# A helical minibinder against a DUF6907 protein

The surface covered by this binder was built from several strands, an acidic helical stretch and glycine-rich loops, offering both charged side chains and exposed backbone. It belonged to a DUF6907 domain-containing protein from Nocardioides simplex. The binder was a 76-residue chain with four helices.

Target sequence: MSTDNKWLPTYCPDWCDGGHAEALADSGDWSDAQEHVGGGPGGHLELLLNPIDKRVMRPGGAGWDLDIRQRPMKGSGFLDEATVNLCVSDHGRSRLELHLTSGEARVLARQLAAMADRIDL

Starting binder sequence: VSKRELIFRRLKNRFRKQFGLSSPEMLVLLDYGYRGDERRLRASARYYGMSDSDYAKLLAFLEKKRDAIREYYRLQ

The predicted pose of the binder on its target:
Amino acid sequence: MSTDNKWLPTYCPDWCDGGHAEALADSGDWSDAQEHVGGGPGGHLELLLNPIDKRVMRPGGAGWDLDIRQRPMKGSGFLDEATVNLCVSDHGRSRLELHLTSGEARVLARQLAAMADRIDL
Amino acid sequence: VSKRELIFRRLKNRFRKQFGLSSPEMLVLLDYGYRGDERRLRASARYYGMSDSDYAKLLAFLEKKRDAIREYYRLQ
Repeated sequence: MSTDNKWLPTYCPDWCDGGHAEALADSGDWSDAQEHVGGGPGGHLELLLNPIDKRVMRPGGAGWDLDIRQRPMKGSGFLDEATVNLCVSDHGRSRLELHLTSGEARVLARQLAAMADRIDL
Repeated sequence: VSKRELIFRRLKNRFRKQFGLSSPEMLVLLDYGYRGDERRLRASARYYGMSDSDYAKLLAFLEKKRDAIREYYRLQ
């Protein structure tokens, strides 16, 4: 039974970056190596400001990243639902990790854009 | 997807799993590591909240991924 969890993917979704053997070599963790990851964009969050004192700017202190991940379900090898993942870190600490279905990601993206438009009008 | 972008995505995934830093933070550390600027590398790592133990792991990571990092910067 435990030996059934020692395998590497033989195929990848089109968005997967591969690197499963490298992941195994890095971590020694078959679960880590079996995860499909498609890296996405990231960005700098330039302003960590108190709204009253905008002079406090900490370049390089915060960032966001997007990726796509999909794991095999435990015990079966069938893939679980893929997620869009948004991570925000501040001074090397994760402040937010969202694991969104594609539908949730689309809703959030539309609402973020709508709120930004309200500022720019 | 370009070869350079694929190298970056794979480095980012492994880096994030080990250190939990964002892409901008990772790029600062990769850049100082690639240049051999040990003073700024250490200062930046401390600024991002890395302990001395984390920093030792960072140095090990930079050495382990040296060929991938060199190729990333070569492909410019």

All structures and binding effects described here were inferred by computation, not observed in experiments. Each candidate was made from, and compared with, the best design so far, called the parent sequence.

## Helices 1 and 3

The model suggested that R10N/R16Y/Y48G left affinity far lower than before. In the parent sequence, Arg10 of helix 1 hydrogen-bonded to the backbone of target Asp17, Arg16 rested against target Cys87, and Tyr48 of helix 3 grazed the target's loops. The candidate could not be placed reliably, so no single mutation could be blamed.

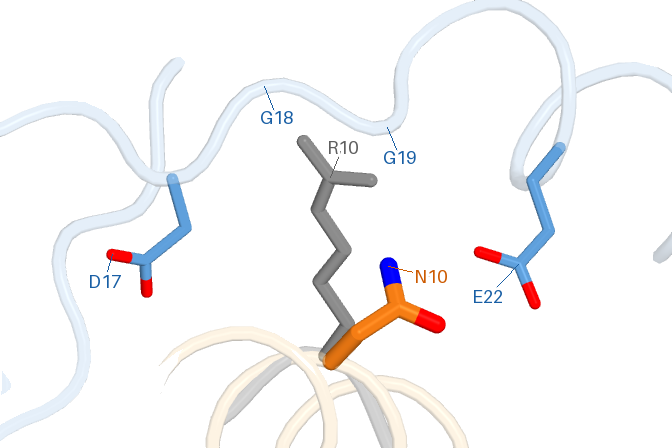
R10N, overlaid on the parent's pose near target Asp17, Gly18, Gly19 and Glu22, with the old side chain gray, the new one orange and target residues blue. Here and below, any dashes link polar atoms that lie close in one sampled model; a bond that most other predictions lack is treated as absent in the text.

With R10Q/R16M, the binder was predicted to hold the target far less firmly. Its position was again uncertain, even with Tyr48 intact. Both candidates removed two positive charges facing an acidic surface, a plausible common cause.

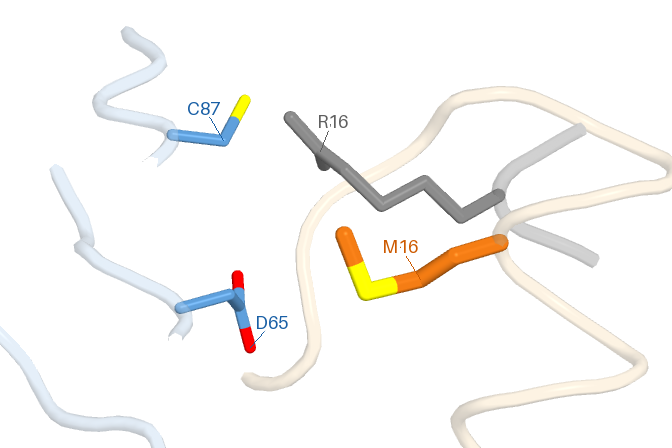
R16M beside target Asp65 and Cys87.

Relative to the parent sequence, Y47P gave a roughly equivalent binder in the model. Tyr47 of helix 3 had leaned on target His91, which proline scarcely reached, and binder Arg16 lost contact with target Cys87. Neither contact appeared essential, but the parent sequence was retained.

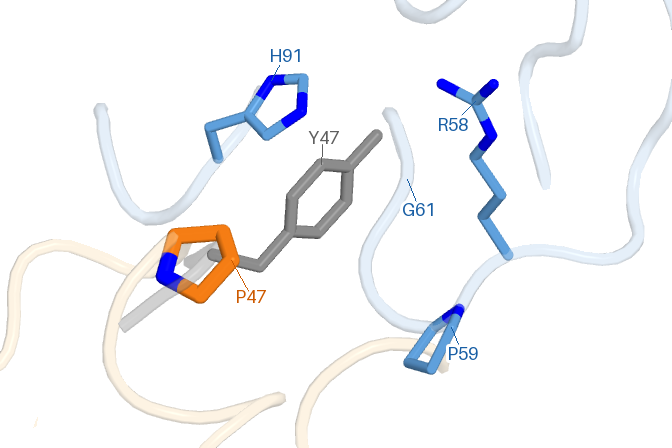
Y47P near target Arg58, Pro59, Gly61 and His91.

## The loop after helix 1

For L21M, predicted binding improved. Methionine lay against target Gly92, as leucine had, while binder Glu25 gained a hydrogen bond to the backbone of target His91 and binder Tyr48 settled against that histidine. The flexible, unbranched side chain may have let its neighbours fit more closely. This candidate became the parent sequence.

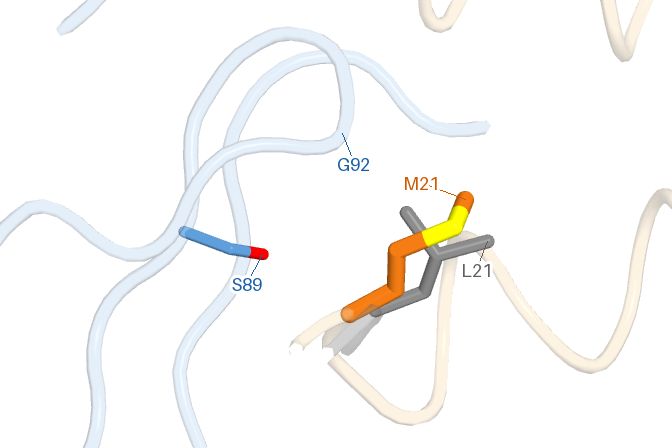
L21M beside target Ser89 and Gly92.

The model suggested that S22T/K65R left affinity about where it was. Threonine in the loop touched more of the target, including Trp64 and Val88, and kept the side-chain hydrogen bond to target Ser89, though not the backbone one. Arginine in helix 4 preserved lysine's salt bridges to target Glu22 and Asp26. The additional contact brought no evident net benefit, and neither mutation was kept.

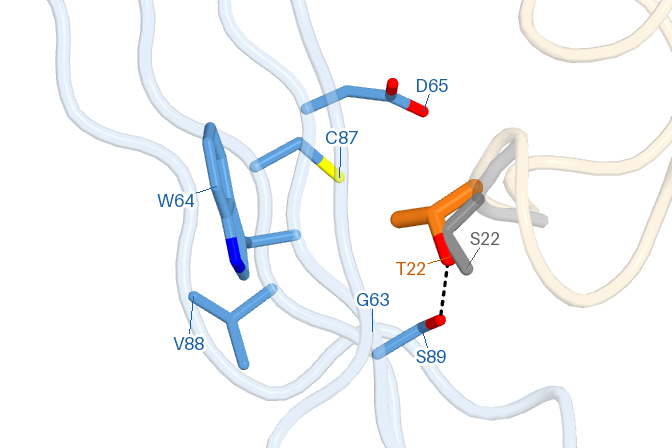
S22T among target Gly63, Trp64, Asp65, Cys87, Val88 and Ser89.

With R16L/S22A, the binder was expected to hold the target less firmly. In the current parent sequence, Arg16 formed a salt bridge with target Asp67, which leucine could not replace. Alanine kept the backbone hydrogen bond to target Ser89 but lacked the hydroxyl for the second bond. Either loss could have contributed, and the pair was discarded.

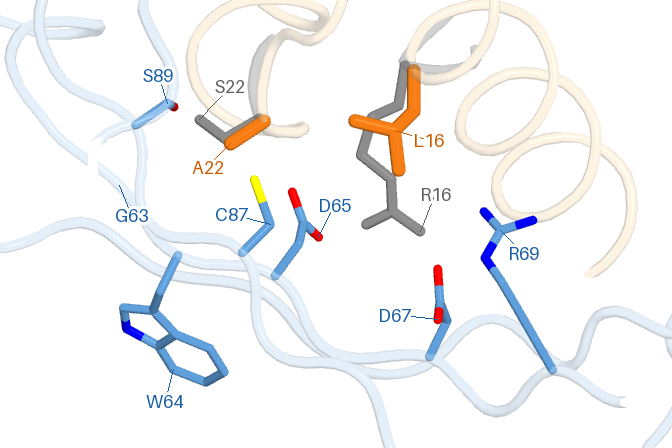
S22A and R16L near target Asp65, Asp67, Arg69, Cys87 and Ser89.

## The charged face of helix 1

R10I/R16K/Y48S made a poorer predicted binder than the parent sequence. Ile10 touched target Gly19 and Glu22 but gave up arginine's hydrogen bond to target Asp17. Lys16 paired with target Glu97 instead of Asp67. Ser48 was too short to reproduce tyrosine's hydrogen bonds to the backbone of target Pro59 and Gly60. With three sites altered, the cost could not be apportioned.

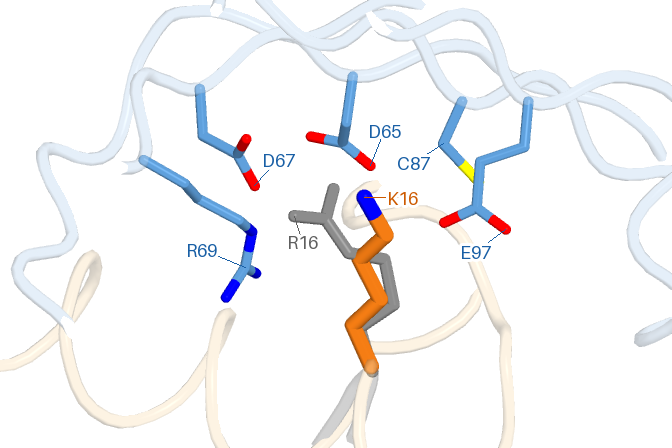
R16K near target Asp65, Asp67, Arg69, Cys87 and Glu97.

For R10I/R16K/R70E, computed binding deteriorated. Lys16 now bridged both target Asp67 and Glu97, and position 70 in helix 4 made no lasting contact with either side chain. As in the previous candidate, Ile10 lacked the bond to target Asp17, and binder Lys65 lost its salt bridge to target Glu22. Replacing Arg10 was therefore a likely liability, although the charge reversal at position 70 might also have mattered. Neither triple mutant was kept.

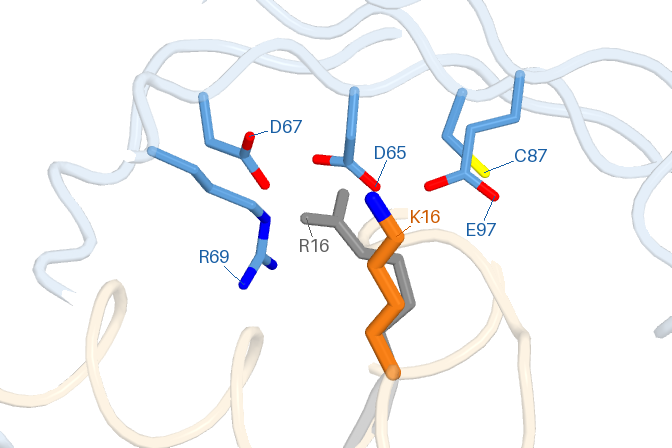
R16K, in the candidate carrying R70E, near target Asp65, Asp67, Arg69, Cys87 and Glu97.

The model suggested that R9K left affinity lower than before. Lysine still touched target Asp17 and hydrogen-bonded to the backbone of target Gly39, but the salt bridge to Asp17 disappeared. This single mutation implied that charge alone was insufficient: arginine's broad guanidinium group could apparently serve both partners at once. Arg9 stayed.

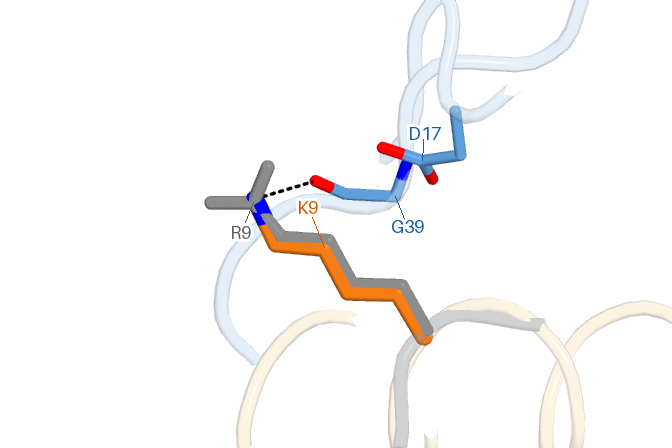
R9K beside target Asp17 and Gly39.

With N13M/Y48S, the modelled binder held the target far less firmly. Methionine preserved contact with target Val37 but lost asparagine's hydrogen bond to target Arg69. Ser48 again surrendered tyrosine's bonds to the target backbone, and binder Lys17 lost its salt bridge to target Glu35. Losing polar contacts at separate sites probably compounded the damage, and the candidate was rejected.

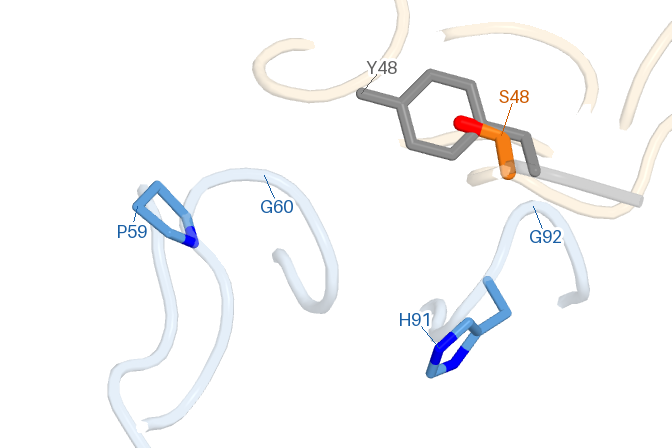
Y48S near target Pro59, Gly60, His91 and Gly92.

## Helices 2 and 4 and their neighbours

Relative to the parent sequence, E25A/D54E made a better binder in the model. Glu25 of helix 2 had hydrogen-bonded to target Ser89, His91 and Gly92, whereas alanine simply sat against Gly92. In helix 4, Asp54 had lacked a stable partner, but the longer glutamate formed a salt bridge with target Arg93.

The binder's loop also changed partners: Ser22 released target Ser89, and Gly20 paired backbone to backbone with target Ser94. The new salt bridge, the removal of a carboxylate from a close-fitting site, or both could have explained the gain. Both mutations entered the parent sequence.

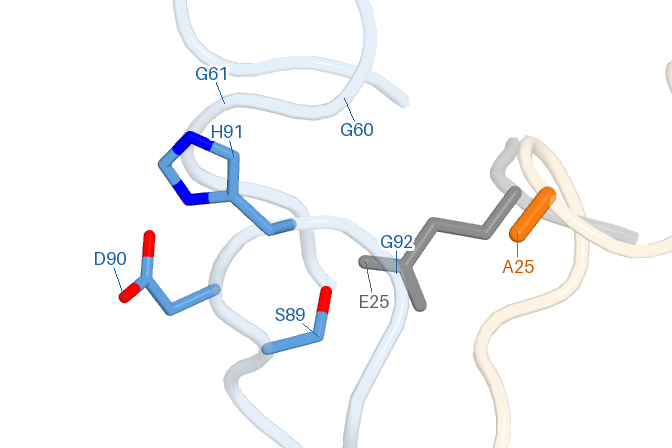
E25A near target Gly60, Gly61, Ser89, Asp90, His91 and Gly92.

For R14W/K64Y, predicted binding deteriorated sharply. Arg14 of helix 1 had formed salt bridges with target Asp26 and Asp32, and Lys64 of helix 4 with Asp26. Both aromatic replacements touched Asp26, and tyrosine hydrogen-bonded to it, but neither could balance its charge. The acidic patch seemed to prefer cations to bulk, and the parent sequence stood.

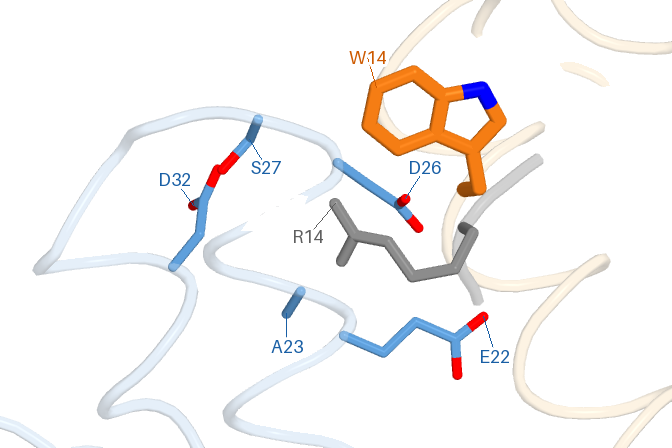
R14W near target Glu22, Ala23, Asp26, Ser27 and Asp32.

The model suggested that M21W left affinity lower than before. Tryptophan contacted target Gly92 and Arg93, as methionine had, but binder Gly20 lost a hydrogen bond to target Ser94, and binder Lys12 lost contacts with target Asp65 and Leu66. The rigid ring may have disturbed the seating of the loop, so Met21 was retained.

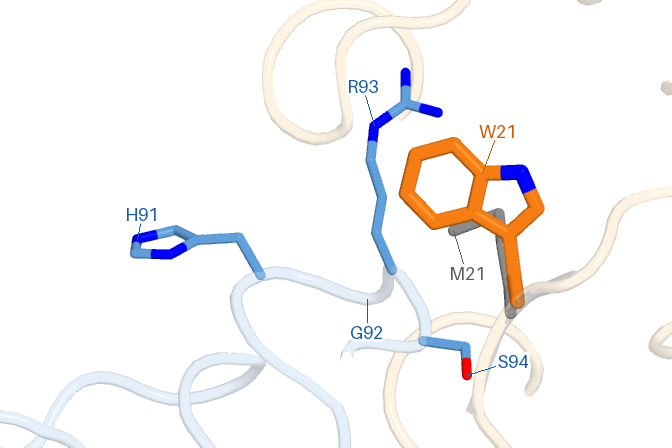
M21W beside target His91, Gly92, Arg93 and Ser94.

## The interface along the target's strands

With R16K/P24H/L30I, the binder was predicted to hold the target more firmly. Lys16 bridged target Asp67 and Glu97, where arginine had paired only with Asp67. In helix 2, His24 gave up proline's contacts with target Gly43 and His44, and position 30 still had no stable target partner. Binder Lys12 lost its salt bridge to target Asp65.

The double salt bridge was an attractive explanation, but R16K was never tested alone and had appeared in two weaker candidates, both lacking Arg10. All three mutations were carried forward.

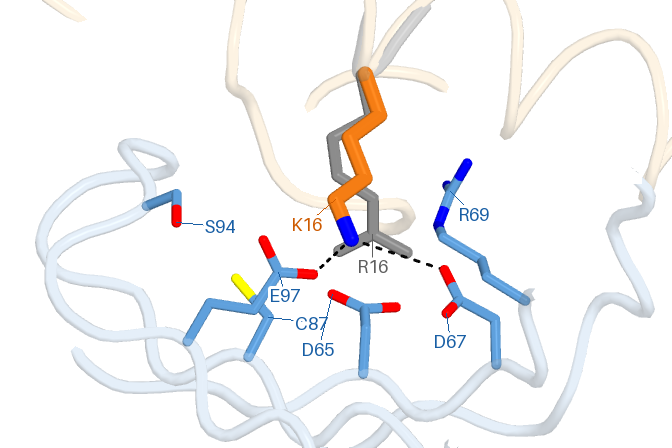
R16K near target Asp65, Asp67, Arg69, Cys87, Ser94 and Glu97.

R9Q/G20R made a far poorer predicted binder than the parent sequence. Gln9 merely touched target Gly39, losing both of arginine's polar bonds. Arg20 kept the loop's backbone pairing with target Ser94, but binder Lys16 lost target Glu97, and binder Tyr48 and Gly49 lost their backbone bonds to target Arg93. The result agreed with R9K, although crowding at position 20 may have added to it. Neither mutation was kept.

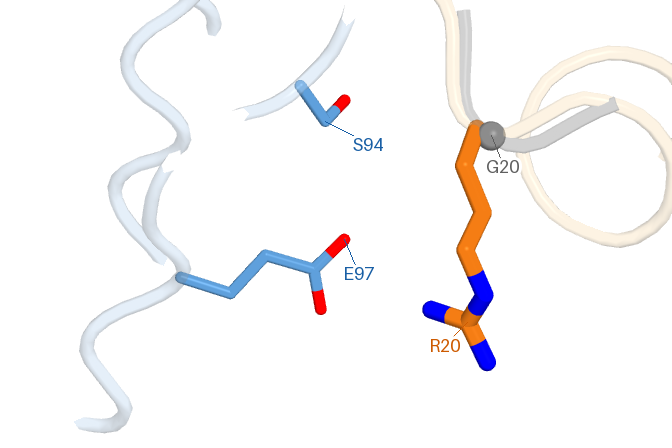
G20R beside target Ser94 and Glu97.

For N13M/K16M, computed binding deteriorated. Met13 touched target Val37, Gly39 and Asp67 but again lacked the hydrogen bond to target Arg69. Met16 lay against target Asp65 and Cys87, forfeiting both salt bridges. Binder Lys12 regained target Asp65, yet this and the added packing apparently did not compensate, and the parent sequence remained.

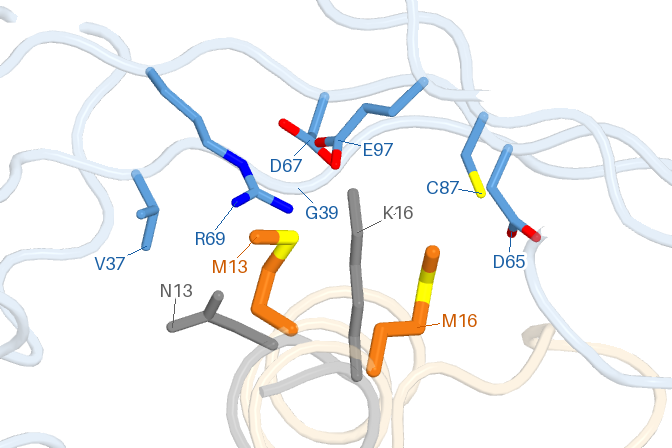
N13M and K16M near target Val37, Gly39, Asp65, Asp67, Arg69, Cys87 and Glu97.

## What the target wanted from a binder

The best design combined R16K/L21M/P24H/E25A/L30I/D54E. It was predicted to bind far better than the starting sequence, with a confidently modelled interface.

Final binder sequence: VSKRELIFRRLKNRFKKQFGMSSHAMLVLIDYGYRGDERRLRASARYYGMSDSEYAKLLAFLEKKRDAIREYYRLQ

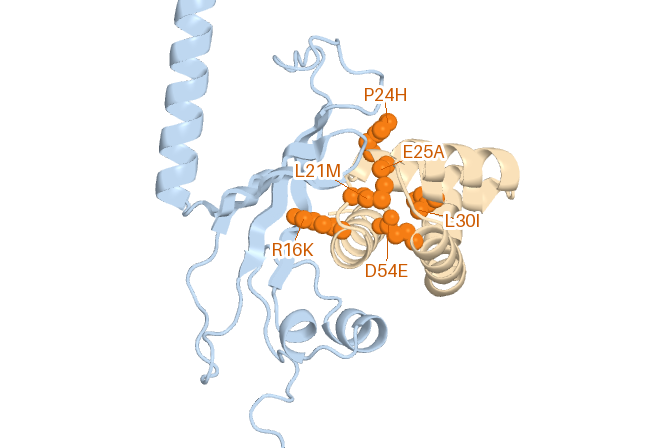
The final complex, with the target pale blue, the binder pale orange and side chains that differed from the start as orange spheres.

The predictions favored a basic helix 1. Arg9 and Arg10 engaged target Asp17, Arg14 met target Asp26 and Asp32, and Lys16 spanned target Asp67 and Glu97, while neutral Asn13 hydrogen-bonded to target Arg69. From helix 4, Lys64 and Lys65 added positive charge at the acidic helix, and arginine appeared acceptable at position 65.

Around target His91 to Ser94, the favored arrangement was a close fit: glycine at binder position 20, flexible methionine at 21, small alanine at 25, tyrosine at 48 and a glutamate at 54 long enough to reach target Arg93. Binder positions 22 and 47 tolerated threonine and proline, respectively.

The predictions argued against lysine at position 9, tryptophan at 21, and exchanging the charged or hydrogen-bonding groups of helix 1 for hydrophobic bulk. Only the preferences at 9 and 21 and the tolerance at 47 were tested by single mutations; the others were inferred from combinations and modelled contacts.